Client: The site I have in mind is a chemical mix. A greasy hollow sits between two helices, an exposed strand edge runs beside it, and acidic and basic side chains stand around the rim. A binder has to fill the hollow without burying polar groups unpaired, and still satisfy the strand and the charges. The target is the PqqD family protein from an Omnitrophica bacterium, possibly one domain of it, and the starting binder is a nanobody. Residues are numbered sequentially along each chain as shown.

Target sequence: MDKLKIIYARSHDLVEREIEGELIIVPLTSGIGDLEDELFSLNEIGRDVWARIDGKRRVSQIVEELKEIYQVERRKITTDVLGFLAELAKRKLIVEESPCQVT

Starting nanobody: EVQLLESGGGLVQPGGSLRLSCAASGRTFSIYTMAWFRQAPGKERELVSEISVSGRTNYADSVKGRFTISRDNSKNTLYLQMNSLKPEDTAVYYCNAKLGFVNNGPQYWGQGTLVTVSS

A model of the two together, with the target as the first chain:
């Protein structure tokens, strides 16, 4: 299973708030009655990843772009990006796109 | 599992200078937001300075213009240049790394290095 070929898109079931320069993500469909427990405040690199979850980029492309921006070792940034995306997917903040979807 | 080791603390007279270093090992240093915190006896730990992945810096008001944070990603090392030191700067200084892509994620701490500013 090659996770680097996956294309993710941001869920439509969330609210993004920018507060004092911080991007905060609130999922609306978590099934939790208390939305305060689901707040994510993205840091600088997290915002750069979030912006690239566009339904078009493969994970490998996201990794390559971050590697160039931040001058980081490929193996380590790959592991960290995959972990972050898995965490977002677990919380239903992102979804896998079908590779056959063309409009 | 980042391991952080501070060095460069010591005794210095008021008005003097010190340079702190923090050597990081383990994961890639360059994807962490790095910071210096300090804790004086009987006080809560406070943020001194922070440097983002992109190199943007932030300073506590009490140290602005006197302290300079920097990082060398090729050496996995964080620095704090401390100038015009005052007795109020006496504290244990801790290196801090924020792993991941969120502000409220896990943090890693060094063991601290003591800075004493005294006549």
């Amino acid at each position: 299973m090659d996770k680097l070929k996956i294309i993710y898109a941001r869920s439509h079931d969330l609210v993004e708030r920018e507060i004092e320069g911080e991007l905060i993500i609130v999922p609306l469909t978590s099934g939790i009655g208390d939305l305060e427990d689901e707040l994510f405040s993205l840091n600088e690199i997290g915002r750069d990843v979030w912006a690239r979850i566009d339904g078009k980029r493969r994970v490998s492309q996201i990794v390559e772009e971050l590697k160039e921006i931040y001058q980081v070792e490929r193996r380590k940034i790959t592991t960290d990006v995959l972990g972050f995306l898995a965490e977002l997917a677990k919380r239903k903040l992102i979804v896998e796109e079908s590779p056959c979807q063309v409009t | 599992e980042v391991q952080l080791l501070e060095s460069g603390g010591g005794l210095v007279q008021p008005g003097g200078s010190l340079r702190l270093s923090c050597a990081a090992s383990g994961r890639t240093f360059s994807i962490y937001t790095m910071a210096w915190f300090r804790q004086a006896p009987g006080k809560e730990r406070e943020l001194v300075s922070e440097i983002s992945v992109s190199g943007r810096t932030n300073y506590a008001d009490s140290v602005k213009g006197r302290f300079t944070i920097s990082r060398d990603n090729s050496k996995n090392t964080l620095y704090l240049q401390m100038n015009s030191l005052k007795p109020e700067d006496t504290a244990v200084y801790y290196c801090n790394a924020k792993l991941g892509f969120v502000n409220n994620g896990p943090q890693y701490w060094g063991q601290g290095t003591l800075v004493t500013v005294s006549s």

How does the nanobody meet the site at the outset?

Consultant: Every structure and every binding effect we discuss is a model's prediction, not a laboratory result. In the starting model, F101 in CDR3 fills the hollow, against the target's I45, G46, V49, D80, V81 and F84, while its backbone pairs with N43. N103, also in CDR3, holds the strand at S41 and L42. In CDR2, V53 rests on I45 and Y70, and S52 and S54 hydrogen-bond to E44. In CDR1, T28 lies against K76, and I31 touches I45, V72 and D80.

Client: Take the CDR3 tip first. What do G100Y and N103D do together?

Consultant: Predicted binding is weaker, so the working design stays as it is. Before the change, G100 gives a backbone hydrogen bond to the target's N43. N103 pairs backbone to backbone with S41, and its side chain also bonds to S41 and to the backbone of L42. The variant has no reliable modelled pose, so its new contacts can't be read. Aspartate brings a negative charge and loses asparagine's amide, which probably suits this strand edge less well, but G100Y may share the blame.

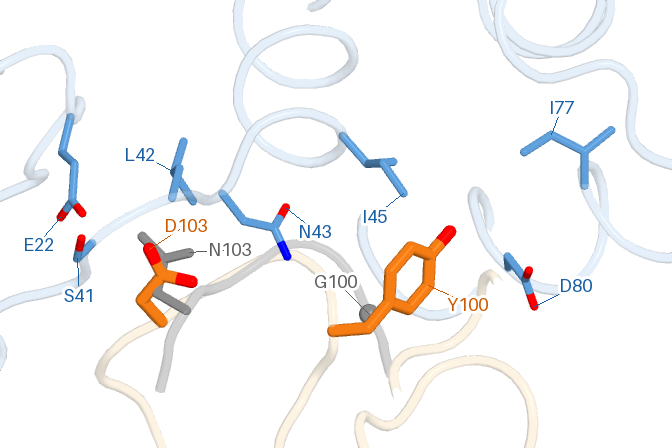
Close-up of G100Y and N103D, with the old side chains gray, the new ones orange and the target's E22, S41, L42, N43, I45, I77 and D80 blue. In every panel, a dashed line is a polar contact in that particular model; the text counts only contacts that most of the models share.

Client: In the next round the substitutions are G100A and F101W, one small and one in the hollow. How do they fare?

Consultant: This pair also has weaker predicted binding, and it is not kept. F101 starts with broad contact across I45, G46, V49, D80, V81 and F84 on the target, next to G100's backbone bond to N43. The model gives no trustworthy placement for A100 or W101. Tryptophan is larger than phenylalanine, so it may be too big for the hollow. The round can't separate that from the effect of the added methyl group at 100.

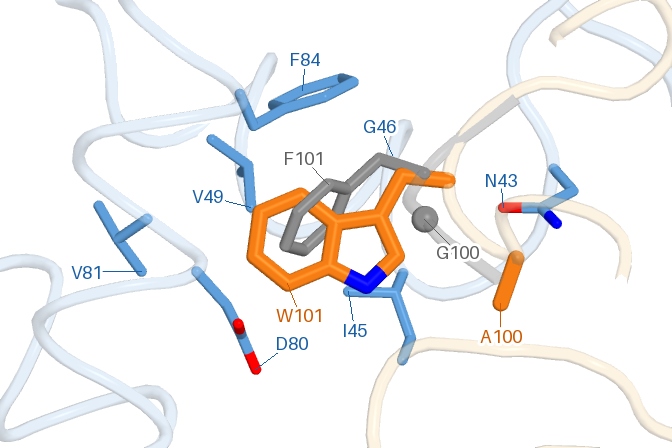
Close-up of G100A and F101W, with the target's N43, I45, G46, V49, D80, V81 and F84.

Client: Moving to CDR1, what happens with S30V, combined with L99P in CDR3?

Consultant: Predicted binding is stronger, and both substitutions enter the working design. S30 only grazes the target's Y70, Q71 and V72, whereas V30 settles against V72. I31 gives up its own contact with V72. Residue 99 has no steady contact as leucine or as proline. A greasy side chain beside V72 is a plausible source of the gain, though L99P could contribute in ways the contacts don't show.

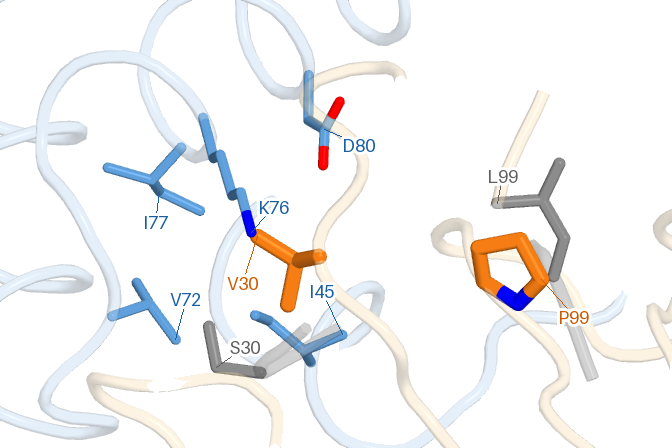
Close-up of S30V and L99P, with the old binder laid onto the new pose and the target's I45, V72, K76, I77 and D80.

Client: With V30 in place, what about V30Y together with N104K?

Consultant: The prediction is weaker binding, and the working design keeps V30 and N104. V30 packs against the target's V72, and N104 in CDR3 merely brushes E38. No dependable pose emerges for the variant. Tyrosine is much bulkier than valine and carries a hydroxyl, which may be hard to place here. A lysine near E38 looks favorable on charge alone, yet the pair still loses, and the round doesn't show which substitution is responsible.

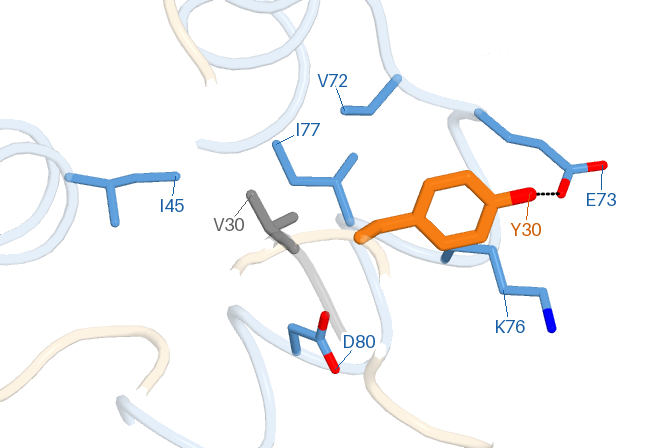
Close-up of V30Y, with the target's I45, V72, E73, K76, I77 and D80.

Client: Back in the hollow, how do F101Y and V102I perform as a pair?

Consultant: Predicted binding is much weaker, and neither is kept. F101 is the side chain buried against I45, G46, V49, D80, V81 and F84 of the target. V102 sits lightly near S41, L42, N43 and F84. The variant's pose is too uncertain to interpret. Tyrosine's extra hydroxyl may be costly in a mostly greasy hollow, but V102I changes at the same time and could account for part of the drop.

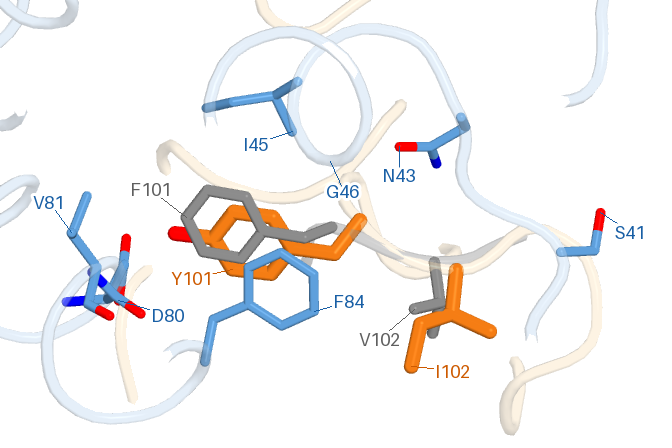
Close-up of F101Y and V102I, with the target's S41, N43, I45, G46, D80, V81 and F84.

Client: Two CDR1 aromatics come next, F29I and Y32F. What is the result?

Consultant: Weaker predicted binding, so F29 and Y32 remain. In the working design at this stage, neither residue has a steady contact with the target, and the variant lacks a reliable pose. The contacts therefore don't explain the loss, and it can't be divided between the two positions.

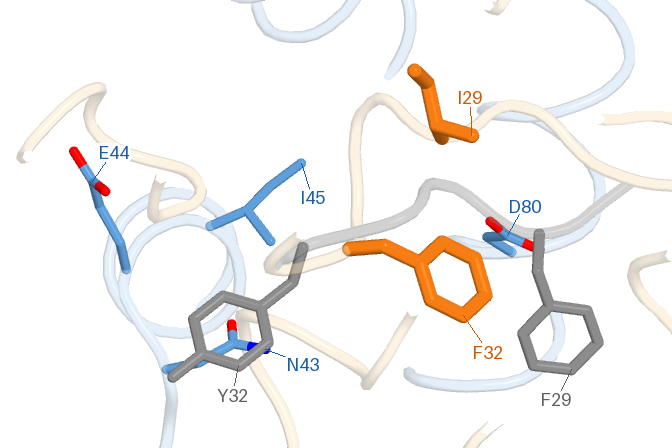
Close-up of F29I and Y32F, with the variant laid onto the earlier design's pose and the target's N43, E44, I45 and D80.

Client: What if F101Q is the only substitution?

Consultant: Predicted binding is weaker, and F101 stays. This time the variant can be read. Q101 keeps the backbone pairing with the target's N43 and gains a hydrogen bond to D80, but it packs only on D80 and F84. Contact with I45, G46, V49 and V81 is gone. G100 picks up backbone pairing with E44, I45 and G46, and even that doesn't restore the prediction. The likely reason is that a polar side chain fills this greasy hollow less well than an aromatic ring.

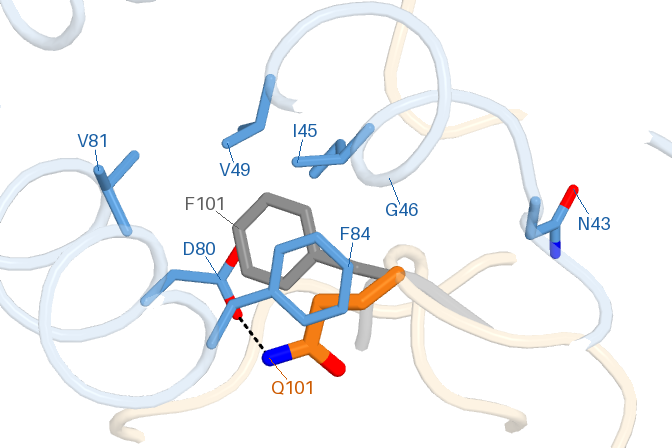
Close-up of F101Q, with the target's N43, I45, G46, V49, D80, V81 and F84.

Client: And R27D in CDR1 with S54Y in CDR2?

Consultant: Predicted binding is essentially unchanged, so the pair isn't carried forward. S54 hydrogen-bonds to the target's E44 and lies against it. Y54 reaches further, touching E44, I45, I69 and Y70 and bonding to D48. Elsewhere, Y32 gains contact with I45 while T28 loses K76. Residue 27 has no steady contact either way. The extra contacts at 54 bring no net predicted gain, and the model doesn't show what offsets them.

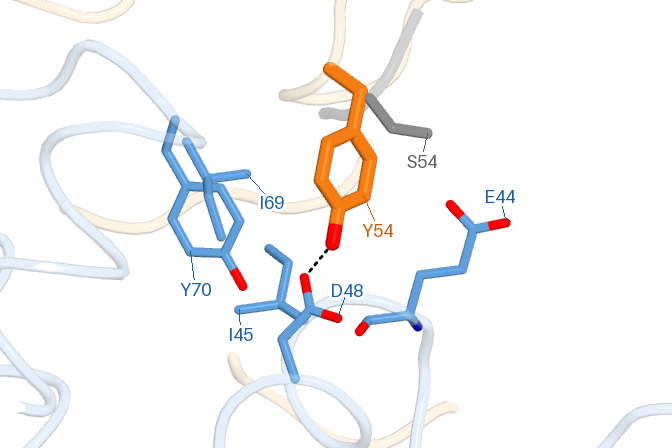
Close-up of S54Y, with the target's E44, I45, D48, I69 and Y70.

Client: CDR2 again, then: V53I, alongside N104S in CDR3?

Consultant: Predicted binding is stronger, and both are carried forward. I53 touches the same target residues as V53, namely I45 and Y70, but with a slightly larger greasy side chain, which may fill the space better. N104 goes from a faint touch on E38 to no steady contact as serine. CDR1 also resettles: F29 now packs on K76 and gives a backbone hydrogen bond to D80, V30 reaches I45, and T28 leaves K76. The gain belongs to the pair, since neither is tested alone.

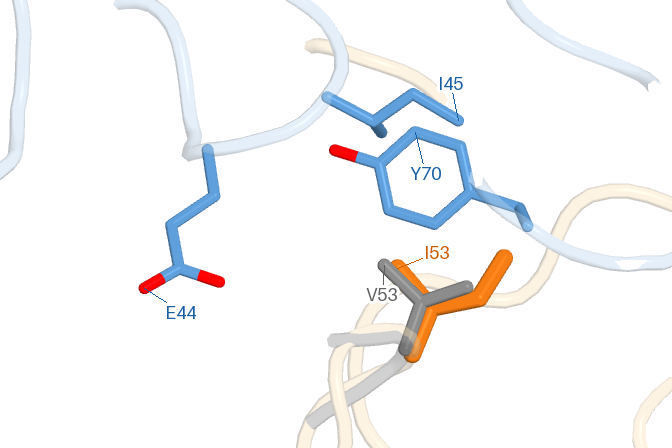
Close-up of V53I, with the target's E44, I45 and Y70.

Client: On this newer background, what do T28N and F101Q do together?

Consultant: They make predicted binding much weaker, and the working design is unchanged. F101 still fills the hollow formed by I45, G46, V49, D80, V81 and F84, while T28 only skims D80. The variant's contacts can't be trusted. Losing the ring at 101 probably hurts, as it does when F101Q is made alone. How much T28N adds is unclear, because the two rounds start from different backgrounds.

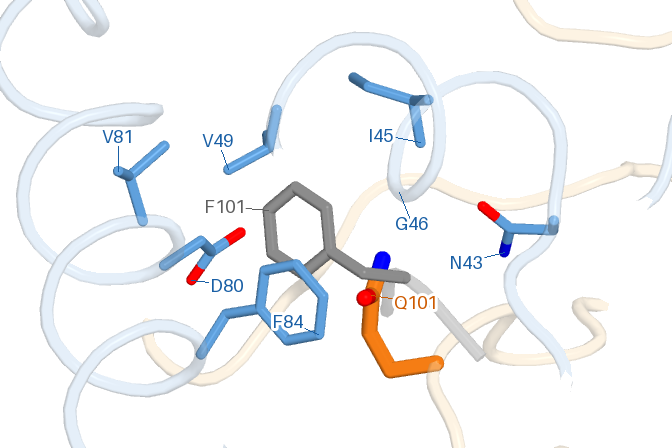
Close-up of F101Q, with the variant laid onto the earlier design's pose and the target's N43, I45, G46, V49, D80, V81 and F84.

Client: How does the design respond to Y32N and V102A?

Consultant: With much weaker predicted binding; Y32 and V102 stay. Y32 now packs on the target's N43 and I45, and N32 has no steady contact. V102 lies against F40, while A102 instead pairs through its backbone with S41 and touches S41 and N43. The whole pose shifts. F101 gains contact with L42, but F29 loses K76 and the framework residue N73 loses its bond to the backbone of Y70. Both new side chains are smaller, so lost packing may contribute, though the two can't be separated.

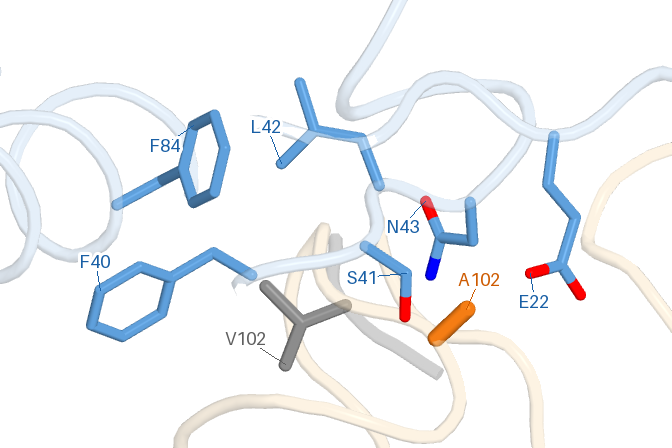
Close-up of V102A, with the target's E22, F40, S41, L42, N43 and F84.

Client: What about F29Y by itself?

Consultant: Predicted binding is much weaker, and the substitution is dropped. F29 packs on the target's K76, and its backbone hydrogen-bonds to D80. No dependable pose is available for Y29. The only chemical difference is one added hydroxyl, so this spot probably tolerates extra polarity or size poorly.

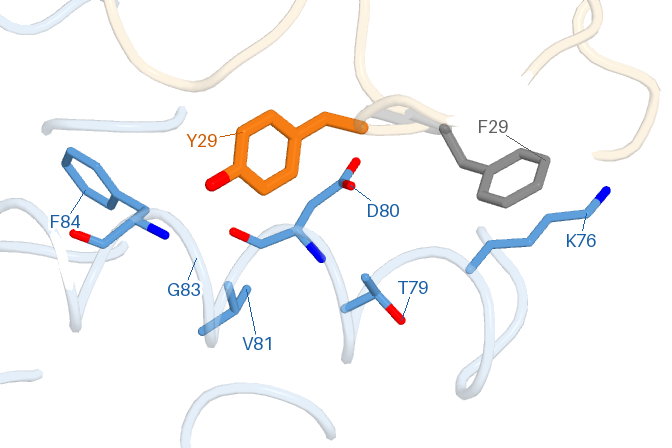
Close-up of F29Y, with the variant laid onto the earlier design's pose and the target's K76, T79, D80, V81, G83 and F84.

Client: Y32H is another single substitution in CDR1. Where does it land?

Consultant: Predicted binding is stronger, and H32 joins the working design. Y32 packs on N43 and I45 of the target. H32 gives up I45 but keeps N43 and adds a hydrogen bond to it. S52 now bonds to E44, and F101 adds a backbone bond to N43, while F29 loses its contacts with K76 and D80. A compact ring that can also hydrogen-bond seems to suit polar N43.

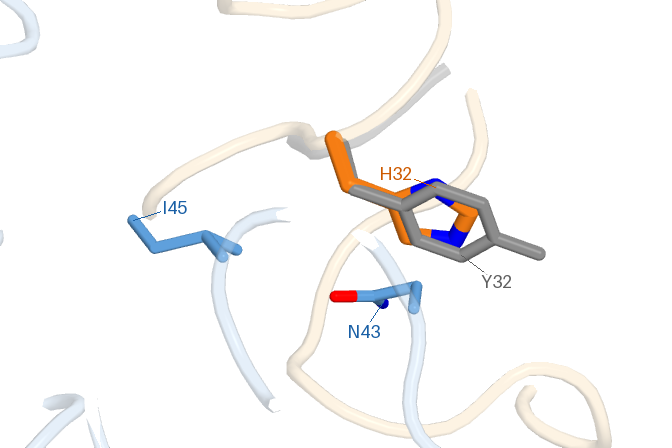
Close-up of Y32H, with the target's N43 and I45.

Client: In CDR2, what follows from S52Y with I53V?

Consultant: Much weaker predicted binding, so S52 and I53 remain. S52 hydrogen-bonds to the target's E44, whereas Y52 hardly meets it. V53 touches I45 and Y70 just as I53 does. Two bonds to N43 also disappear, one from H32 and one from the backbone of F101. Bulky tyrosine appears to be a poor partner for acidic E44, though the smaller side chain at 53 may add to the loss.

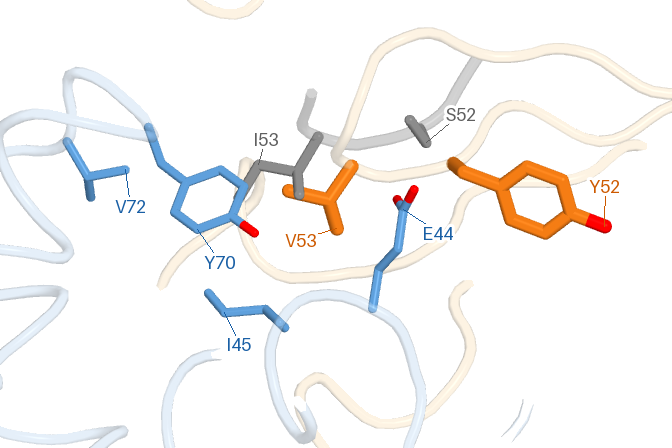
Close-up of S52Y and I53V, with the target's E44, I45, Y70 and V72.

Client: And S104G alone, in CDR3?

Consultant: Predicted binding is much weaker, and S104 stays for now. S104 hydrogen-bonds to the target's E38. Glycine has no side chain to do that, and G104 instead gives a backbone bond to R91 as the pose shifts. V30 moves from D80 to V72, I31 gains I45, R27 gains T79, and H32 loses N43. The lost bond and the shift together may explain the drop.

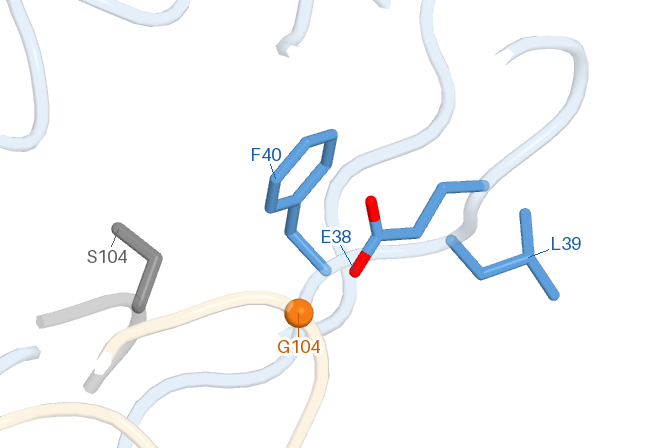
Close-up of S104G, with the old binder laid onto the new pose and the target's E38, L39 and F40.

Client: Does the picture differ when S104G comes with S52K?

Consultant: Yes: predicted binding is stronger, and both substitutions are carried forward. K52 packs on the target's E44 in place of serine's hydrogen bond. G104 has no steady contact, and H32 loses its bond to N43 but still packs there. S104G alone is much weaker on the same background, so K52 makes the difference when G104 is present. Its positive charge beside acidic E44 is a likely reason. S52K without S104G is untested.

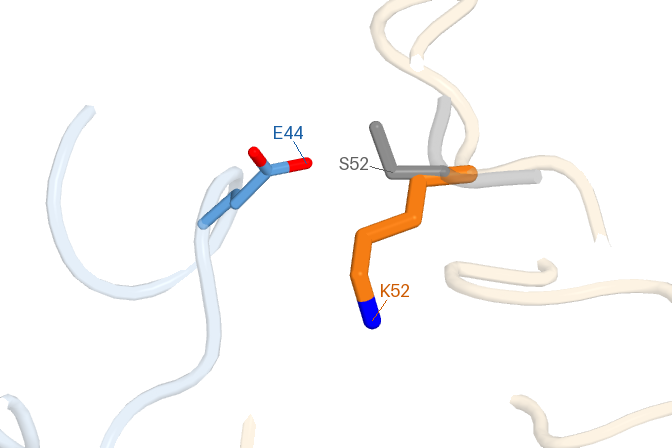
Close-up of S52K, with the target's E44.

Client: What do T28H and V30H do to this version?

Consultant: Predicted binding is much weaker, and the working design stands. V30 packs on the target's I45, I77 and D80, and its backbone bonds to D80. T28 only skims D80. The variant has no reliable pose. Histidine is more polar than valine and probably fits this greasy contact less well, though T28H could also contribute.

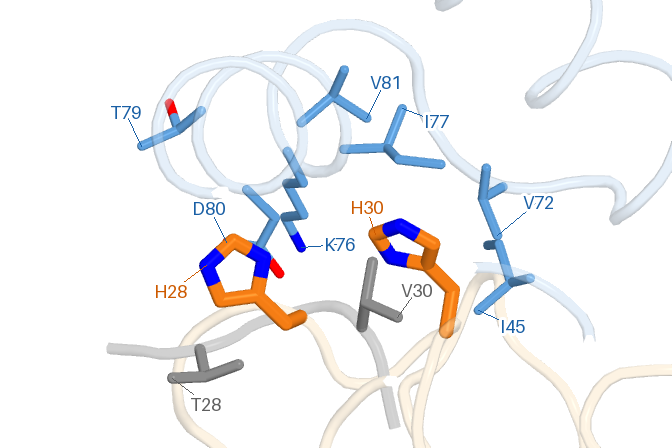
Close-up of T28H and V30H, with the variant laid onto the earlier design's pose and the target's I45, V72, K76, I77, T79, D80 and V81.

Client: Which design is the overall best, then?

Consultant: The one from the S52K and S104G round. Relative to the start it carries S30V, Y32H, S52K, V53I, L99P and N104G, and its predicted binding is far stronger. The modelled interface is confident, but whether it really binds is unknown.

Final nanobody: EVQLLESGGGLVQPGGSLRLSCAASGRTFVIHTMAWFRQAPGKERELVSEIKISGRTNYADSVKGRFTISRDNSKNTLYLQMNSLKPEDTAVYYCNAKPGFVNGGPQYWGQGTLVTVSS

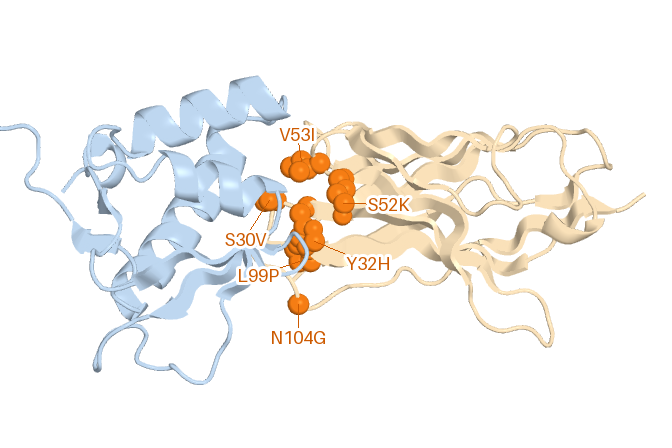
The whole final complex, with the target pale blue, the binder pale orange and the side chains that differ from the start shown as orange spheres.

Client: What does this target want from a binder?

Consultant: The predictions favor a greasy aromatic at its center. F101 fills the hollow between I45, G46, V49, D80, V81 and F84. Glutamine alone is weaker there, and the rounds containing tryptophan or tyrosine also lose, though each has a second substitution.

At the strand, the final model keeps N103 on S41 and L42, G100's backbone on N43, and V102 on F40. Every tested change at these three positions falls in a losing pair, so caution is wise, but no single culprit is proven.

In CDR1, the predictions favor V30, a compact greasy residue near I45, I77 and D80; the pairs that put tyrosine or histidine there lose. F29 should stay phenylalanine, since one added hydroxyl is costly. Position 32 favors histidine over tyrosine, against N43.

In CDR2, the acidic E44 favors a positive charge. K52 packs on it, R56 forms a salt bridge with it, and S54 hydrogen-bonds to it. Tyrosine at 52 looks unpromising, while tyrosine at 54 gives no clear change in its pair. I53 suits I45 and Y70, with its advantage over valine seen only in pairs.

Position 104 depends on its surroundings: glycine is harmful alone but acceptable with K52. The thing to avoid is judging a substitution by its contact list alone, because extra contacts sometimes bring no predicted gain and small changes can shift the whole pose.